Researcher: The target is the protein component of ribonuclease P, the enzyme that trims precursor tRNA, from Cyanophyceae. The site spans a helix, neighbouring strands and flanking loops.

Target sequence: MALPKANRLKSRHDFQAVFREGLRRNSSHFTLRALKPSSAKKSSLDTAAKTQPADDVQDIPSTLIGVSISTKVSKRAVVRNRIKRQITAAMQQLLPRLAPGWKLVVIVKPTAAESKCGSQQFLQELEQLLAQTEVLHGHS

Starting 78-residue minibinder: SLDEFLQYLFNGEDVELTPREVSSYVDEMYRILRRNGASSRMMRIMRRIRRYARRGRVEDAVDLIHENIEEIMYYLGQ

This is the structural model for those sequences.
């Protein structure tokens, strides 16, 4: 699995926020749940009262990603692991183009096992899916 | 912790859990969903997940979690 640890969803609160409040978009092989940054995190309200460390103000949080895949996609762990690796590789290539501060979950549909497209086709599909959620920089 | 279980479910490569640990986290998830008012249908599914986990059938429990991941996570937030 190639996705950097800094880009992995970790906390229950973050996972839940994605599933309760995140946008939902569908493609042939995936459902994307995408949560916008809650505020620019550069909130200037009561700046003196907050007294933020300068480092925290300048550090925009990395976008966090999780992948969900069930045996309905494939009963074979080898196949599920291969698909998961293809998705994480695609997401890693897209990372430089993602707006910071988002939280994303990619849910794999059963149809993903019927495709032998590999990472490039999943990359194109994920890119198009992400473009519909405002998470991609510079997309229409 | 439940955070660790979620990392296992969504990002598994860095987290190793024993069947007993999975069972404990599933029990915790079950209690949270019941407390948070999940429907009778959802609680029946959660009982099936719990039964798998308590019997050491980790993959079956995890698979059923993923089949219902959106609903489970909806109720898991407190």
């Amino acid at each position: 699995m190639a996705l950097p640890k800094a880009n992995r969803l970790k906390s229950r609160h973050d996972f839940q926020a994605v599933f309760r409040e995140g946008l939902r978009r569908n493609s042939s092989h995936f459902t994307l749940r995408a949560l916008k940054p809650s505020s620019a995190k550069k909130s200037s309200l009561d700046t003196a009262a907050k007294t933020q460390p300068a480092d925290d103000v300048q550090d925009i949080p990395s976008t966090l990603i999780g992948v969900s895949i069930s045996t309905k996609v494939s009963k074979r762990a080898v196949v599920r692991n291969r698909i998961k690796r293809q998705i994480t590789a695609a997401m890693q290539q897209l990372l430089p183009r993602l707006a910071p501060g988002w939280k994303l979950v990619v849910i794999v549909k059963p149809t993903a096992a019927e495709s032998k497209c590999g990472s490039q086709q999943f990359l194109q599909e994920l890119e198009q899916l992400l473009a519909q959620t405002e998470v991609l920089h510079g997309h229409s | 912790s439940l955070d660790e279980f979620l990392q296992y479910l969504f990002n598994g490569e860095d987290v190793e859990l024993t069947p007993r640990e999975v069972s404990s986290y599933v029990d915790e998830m079950y209690r949270i969903l019941r407390r948070n008012g999940a429907s009778s249908r959802m609680m029946r599914i959660m009982r099936r997940i719990r039964r798998y986990a308590r019997r050491g059938r980790v993959e079956d429990a995890v698979d059923l979690i993923h089949e219902n991941i959106e609903e489970i996570m909806y109720y898991l937030g407190q």

Modeller: All structures and binding effects here are computed, not measured. The binder meets the site mainly through its first and fourth helices.

Researcher: Would the binder edit E13N be expected to raise or lower binding?

Modeller: Neither; it would likely leave binding unchanged. Loop residue E13 forms a salt bridge with target R8, while asparagine makes no lasting contact. That bridge seems dispensable, and the baseline, our best design so far, stands.

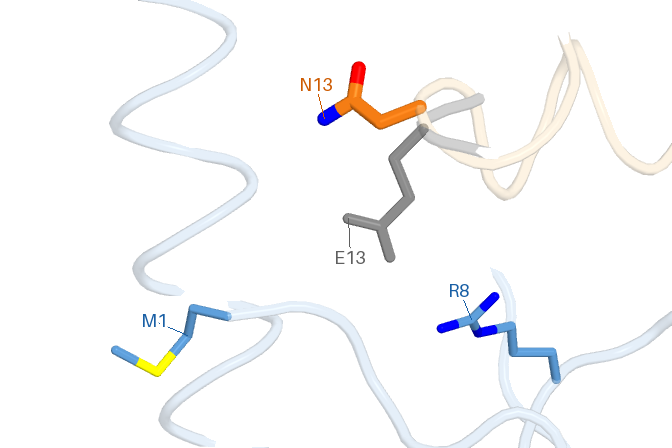
E13N near target M1 and R8, with the old side chain gray, the new one orange and target residues blue. Here and below, any dashes link polar atoms that lie close in one sampled model; the description keeps to bonds found in a majority of the models.

Researcher: Suppose L6Y+F10L were present. Would binding be poorer?

Modeller: Yes, it is predicted to be poorer. In the baseline's first helix, L6 rests against target R12 and F15, and F10 against F15, F19, G66, S68 and V105. The mutant cannot be placed reliably, and neither edit can be blamed individually.

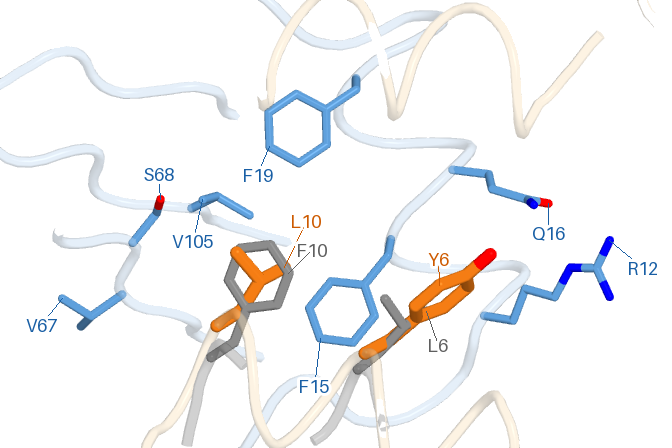
L6Y+F10L with target R12, F15, F19 and V105.

Researcher: Would one anticipate F10I alone to bind less well?

Modeller: Yes, much weaker binding is anticipated, with no dependable pose. Isoleucine is hydrophobic too, but presumably cannot replace a flat ring against the target's phenylalanines. F10 stays.

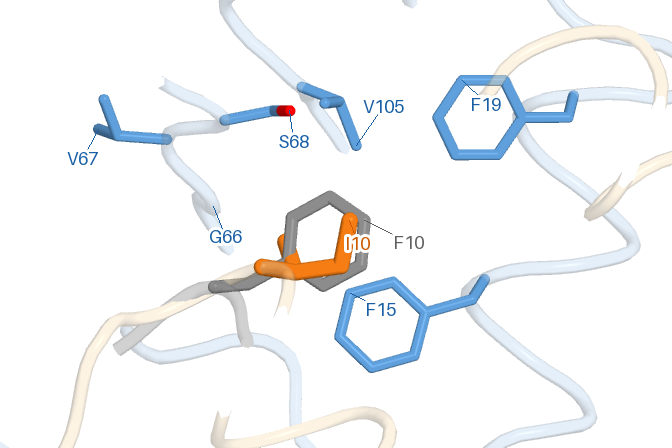
F10I with target F15, F19, G66 and V105.

Researcher: Does G77S weaken the interaction?

Modeller: No, the modelled interaction tightens. Glycine, at the end of the fourth helix, only grazes target R12 and Q16. Serine hydrogen-bonds to the Q16 backbone and lies against Q16 and R20, plausibly anchoring the helix tip. It joins the baseline.

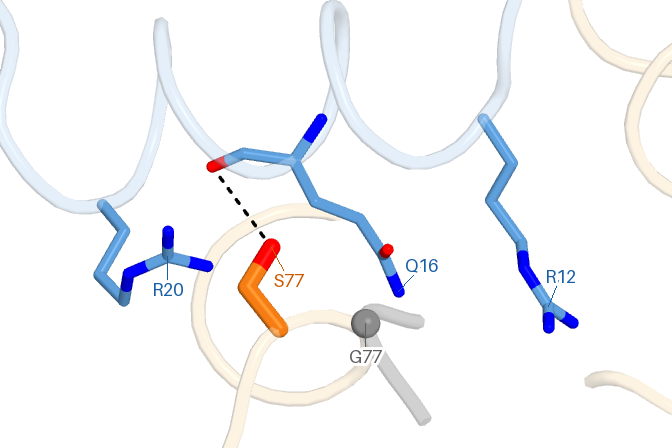
G77S with target R12, Q16 and R20.

Researcher: True or false: N11Y would outperform the baseline.

Modeller: True, it is predicted to. Tyrosine keeps this first-helix position's hydrogen bond to the target L9 backbone, adds one to the I65 backbone, and packs against R8 and G66. Its longer reach apparently outweighs some contacts lost by binder D3 and F10. Y11 is carried forward.

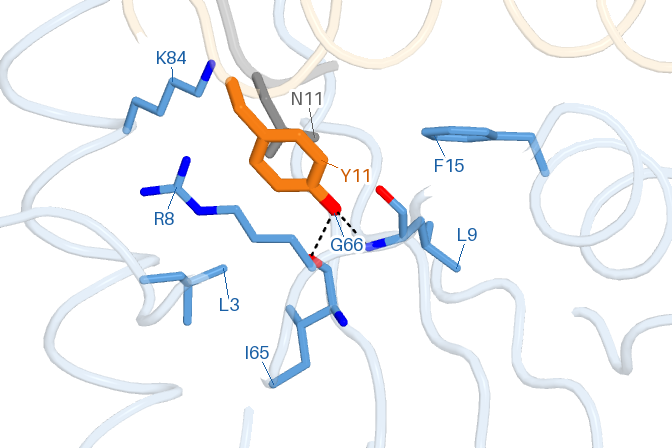
N11Y with target R8, L9, I65 and G66.

Researcher: Would L2M+E67Y raise or lower binding?

Modeller: Raise it, most likely. Methionine touches target R12, as leucine does. In the fourth helix, tyrosine retains glutamate's packing against target S70 and K72 and adds a backbone hydrogen bond with K72. The credit cannot be divided, and both edits are kept.

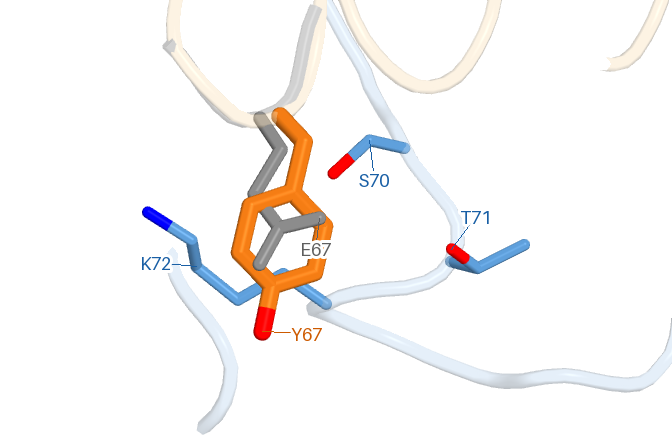
E67Y with target S70, T71 and K72.

Researcher: Suppose we have Y11W+H66N. Is that a poorer binder?

Modeller: Yes, far poorer in the prediction, with no trustworthy pose. Besides altering Y11, it replaces the fourth-helix histidine that hydrogen-bonds to target S68 and packs against S68 and S70. Either edit could be responsible.

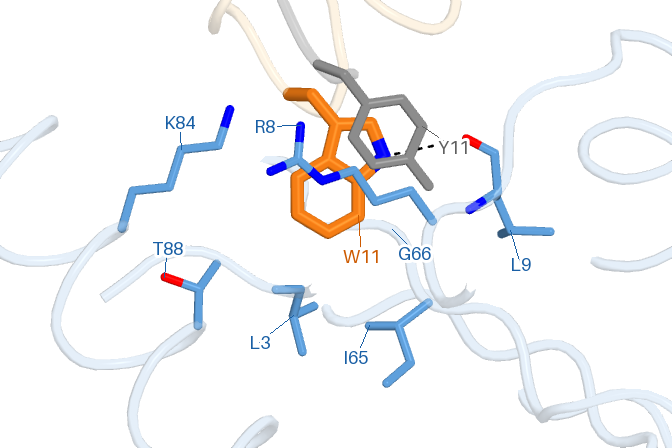
Y11W with target R8, L9, I65 and G66.

Researcher: On the present baseline, would one anticipate F10I to bind less well?

Modeller: Yes, weaker binding is anticipated. Isoleucine still touches target F15 and G66, but loses F19, V67 and a backbone hydrogen bond with K84. Again, the ring seems to span this patch better.

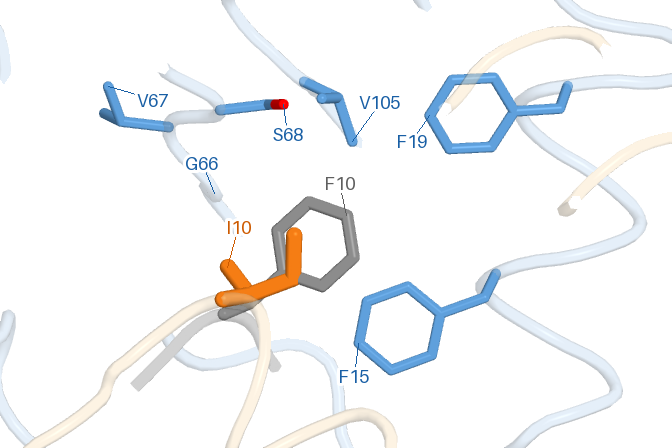
F10I with target F15, F19, G66 and V67.

Researcher: Does Y11W by itself weaken the interaction?

Modeller: Yes, the predicted weakening is large. Tryptophan touches more of the target, including L3, K84 and T88, but loses the hydrogen bond to L9. Binder D63 and Y67 also lose contacts around target S70 and K72, so the bulkier ring may shift the whole binder. Y11 stays.

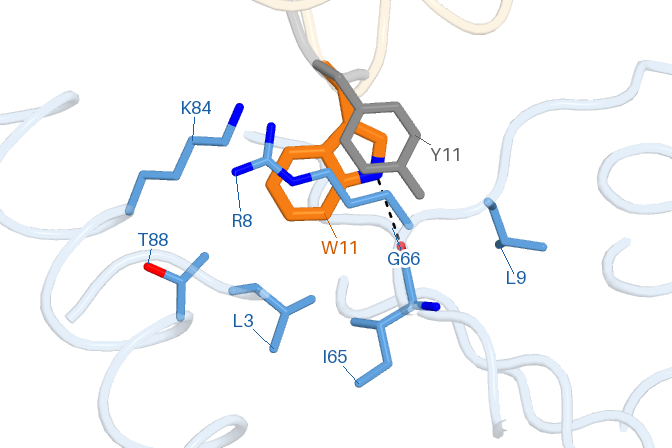
Y11W with target L3, L9, I65, K84 and T88.

Researcher: True or false: D3Q+D63H would beat the baseline.

Modeller: False, it is expected to underperform. In the first helix, glutamine keeps aspartate's contacts and adds target K10. In the fourth, histidine trades hydrogen bonds with target T71 for one with R80, while binder Y67 loses its bond to target K72. A looser hold on that loop may matter, though neither edit is isolated.

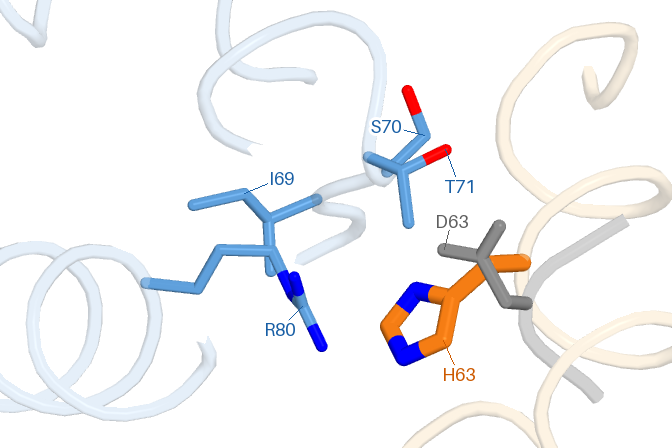
D63H with target S70, T71 and R80.

Researcher: Would D3S raise or lower binding?

Modeller: Raise it, most likely. Like aspartate, serine touches target S11 and hydrogen-bonds to the R12 backbone. Binder Q7 gains contact with target F15, and binder F10 with target S68. A smaller side chain perhaps lets the helix settle better. S3 enters the baseline.

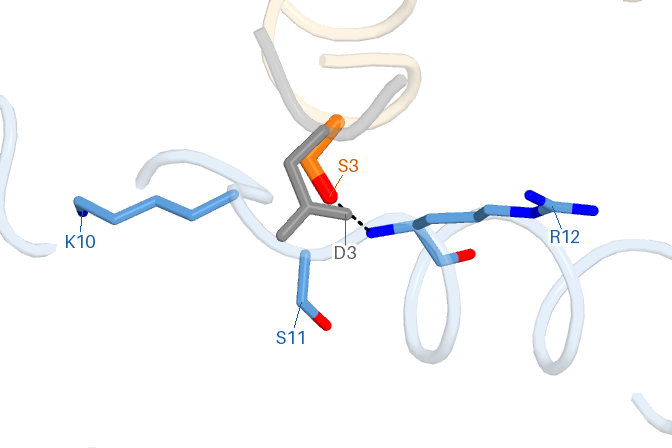
D3S with target K10, S11 and R12.

Researcher: Suppose E13R+I72V were added. Would binding suffer?

Modeller: No, it is predicted to improve. E13 now only brushes target A2, and arginine has no persistent partner. Neither isoleucine nor valine at fourth-helix position 72 holds onto the target. The contacts don't explain the gain, but both edits are adopted.

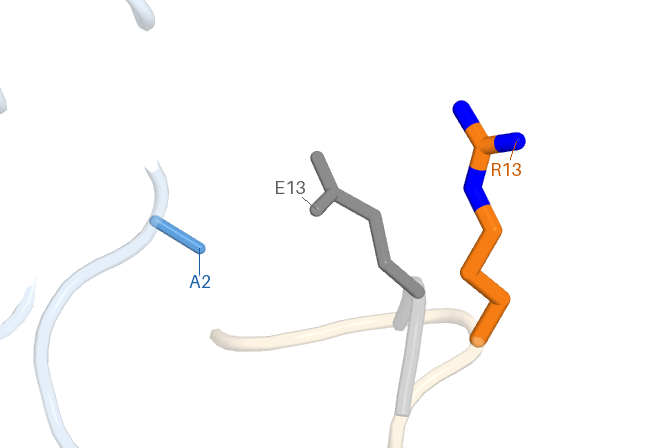
E13R near target A2.

Researcher: Would one anticipate weaker binding from the reversal Y11N?

Modeller: Yes, far weaker binding is anticipated. Asparagine keeps only the bond to target L9, giving up R8, I65 and G66. Tyrosine appears to be the best-fitting size of the three, and it remains.

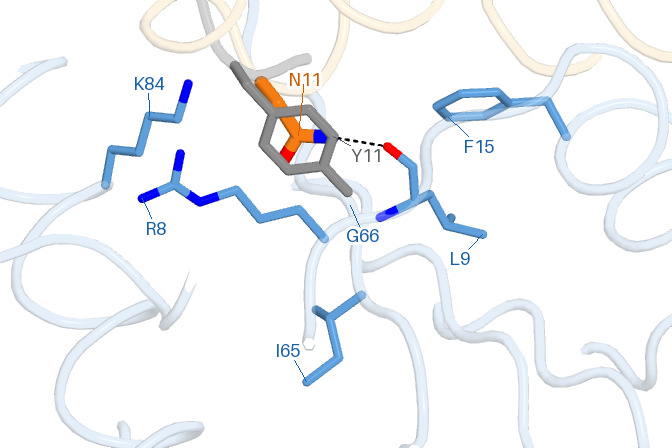
Y11N with target R8, L9, I65 and G66.

Researcher: Does I69G weaken the interaction?

Modeller: Yes, severely in the prediction, and the pose becomes uncertain. From the fourth helix, I69 packs against target F19, S68 and I107. Glycine probably leaves a cavity and may destabilize the helix, so I69 stays.

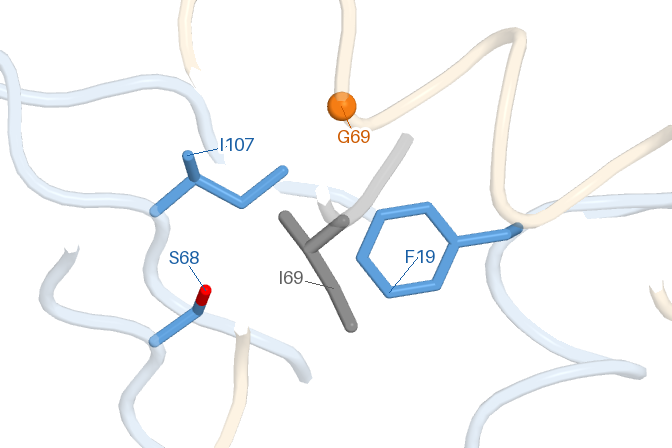
I69G with target F19, S68 and I107.

Researcher: True or false: M2R+H66G would outperform the baseline.

Modeller: False, it is predicted to fall far short, without a reliable pose. Arginine would put positive charge beside target R12, and glycine removes the side chain that bonds to target S68. Either could hurt, and neither is kept.

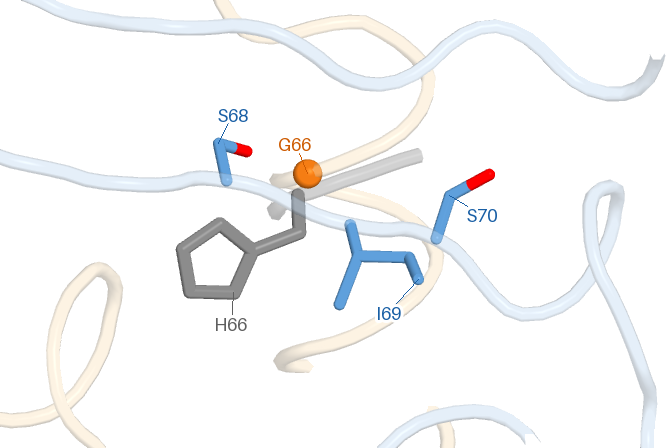
H66G with target S68, I69 and S70.

Researcher: Would L6I+L76I raise or lower binding?

Modeller: Lower it, most likely. I6 still touches target R12 and F15. Near the fourth helix's end, I76 packs against target Q16 but lacks leucine's backbone hydrogen bond to it, and binder S77 loses its bond there too. Beta-branched residues suit helices less well, which could apply to either edit.

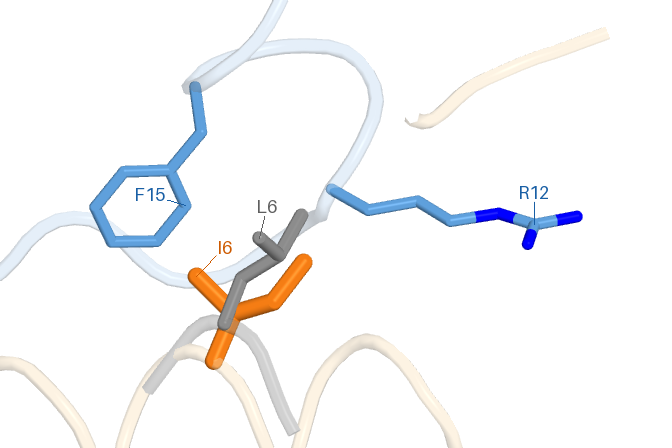
L6I with target R12 and F15.

Researcher: Suppose M73Q were present. Would the binder be poorer?

Modeller: Yes, much poorer by prediction, with no clear placement. M73, in the fourth helix, lies against target F15 and F19. Glutamine is similar in length, but its polar amide presumably suits that aromatic surface badly. M73 stays.

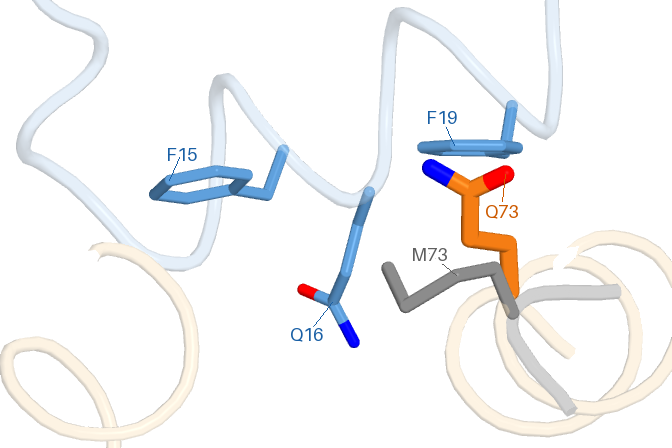
M73Q laid onto the earlier design's pose, with target F15, Q16 and F19.

Researcher: Would one anticipate L6F to bind less well?

Modeller: No, comparable binding is anticipated. Phenylalanine touches target R12 and F15 just as leucine does, so there seems to be room for a ring but no benefit. The baseline keeps L6.

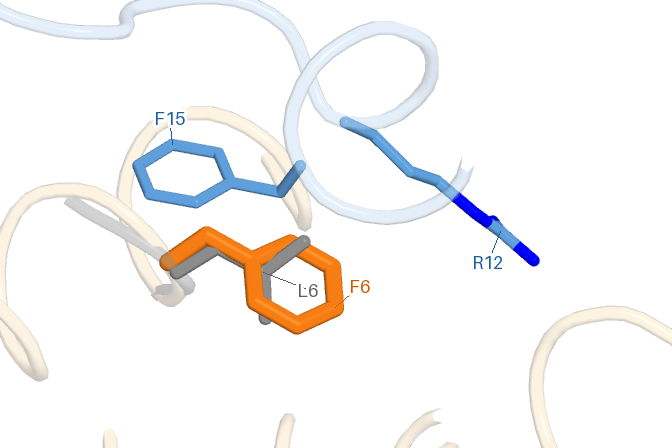
L6F with target R12 and F15.

Researcher: Which design is best overall?

Modeller: The one carrying L2M+D3S+N11Y+E13R+E67Y+I72V+G77S. It is predicted to bind far better than the start, with a confidently modelled interface.

Final sequence: SMSEFLQYLFYGRDVELTPREVSSYVDEMYRILRRNGASSRMMRIMRRIRRYARRGRVEDAVDLIHYNIEEVMYYLSQ

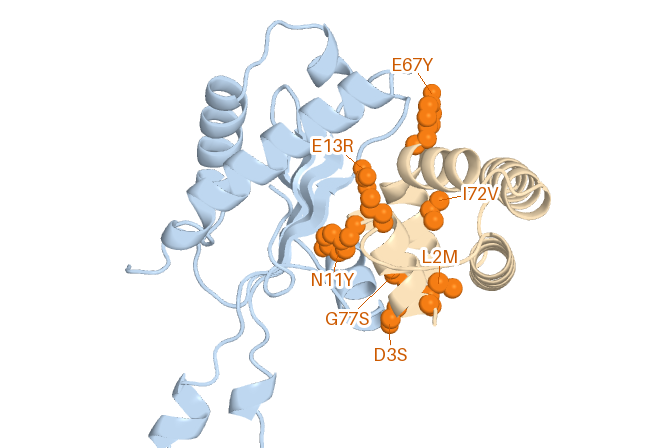
The final complex, with the target pale blue, the binder pale orange and side chains that differ from the start as orange spheres.

Researcher: What does this target want from a binder?

Modeller: The predictions favor hydrophobic cover for target F15, F19 and I107: an aromatic ring at binder position 10, isoleucine at 69, methionine at 73, and leucine or phenylalanine at 6. They favor tyrosine at 11, reaching the target backbone at L9 and I65, and serines at 3 and 77, bonding to the backbone at R12 and Q16.

Binder D63, H66 and Y67 hold the target stretch from S68 to K72, though none is changed alone. Binder D14 pairs with target R8, and binder E70 with target R24 and R33, but their importance is untested.

The predictions argue against isoleucine at binder position 10, asparagine or tryptophan at 11, glycine at 69 and polar glutamine at 73. Extra contacts are no guarantee of a gain when the established ones slip.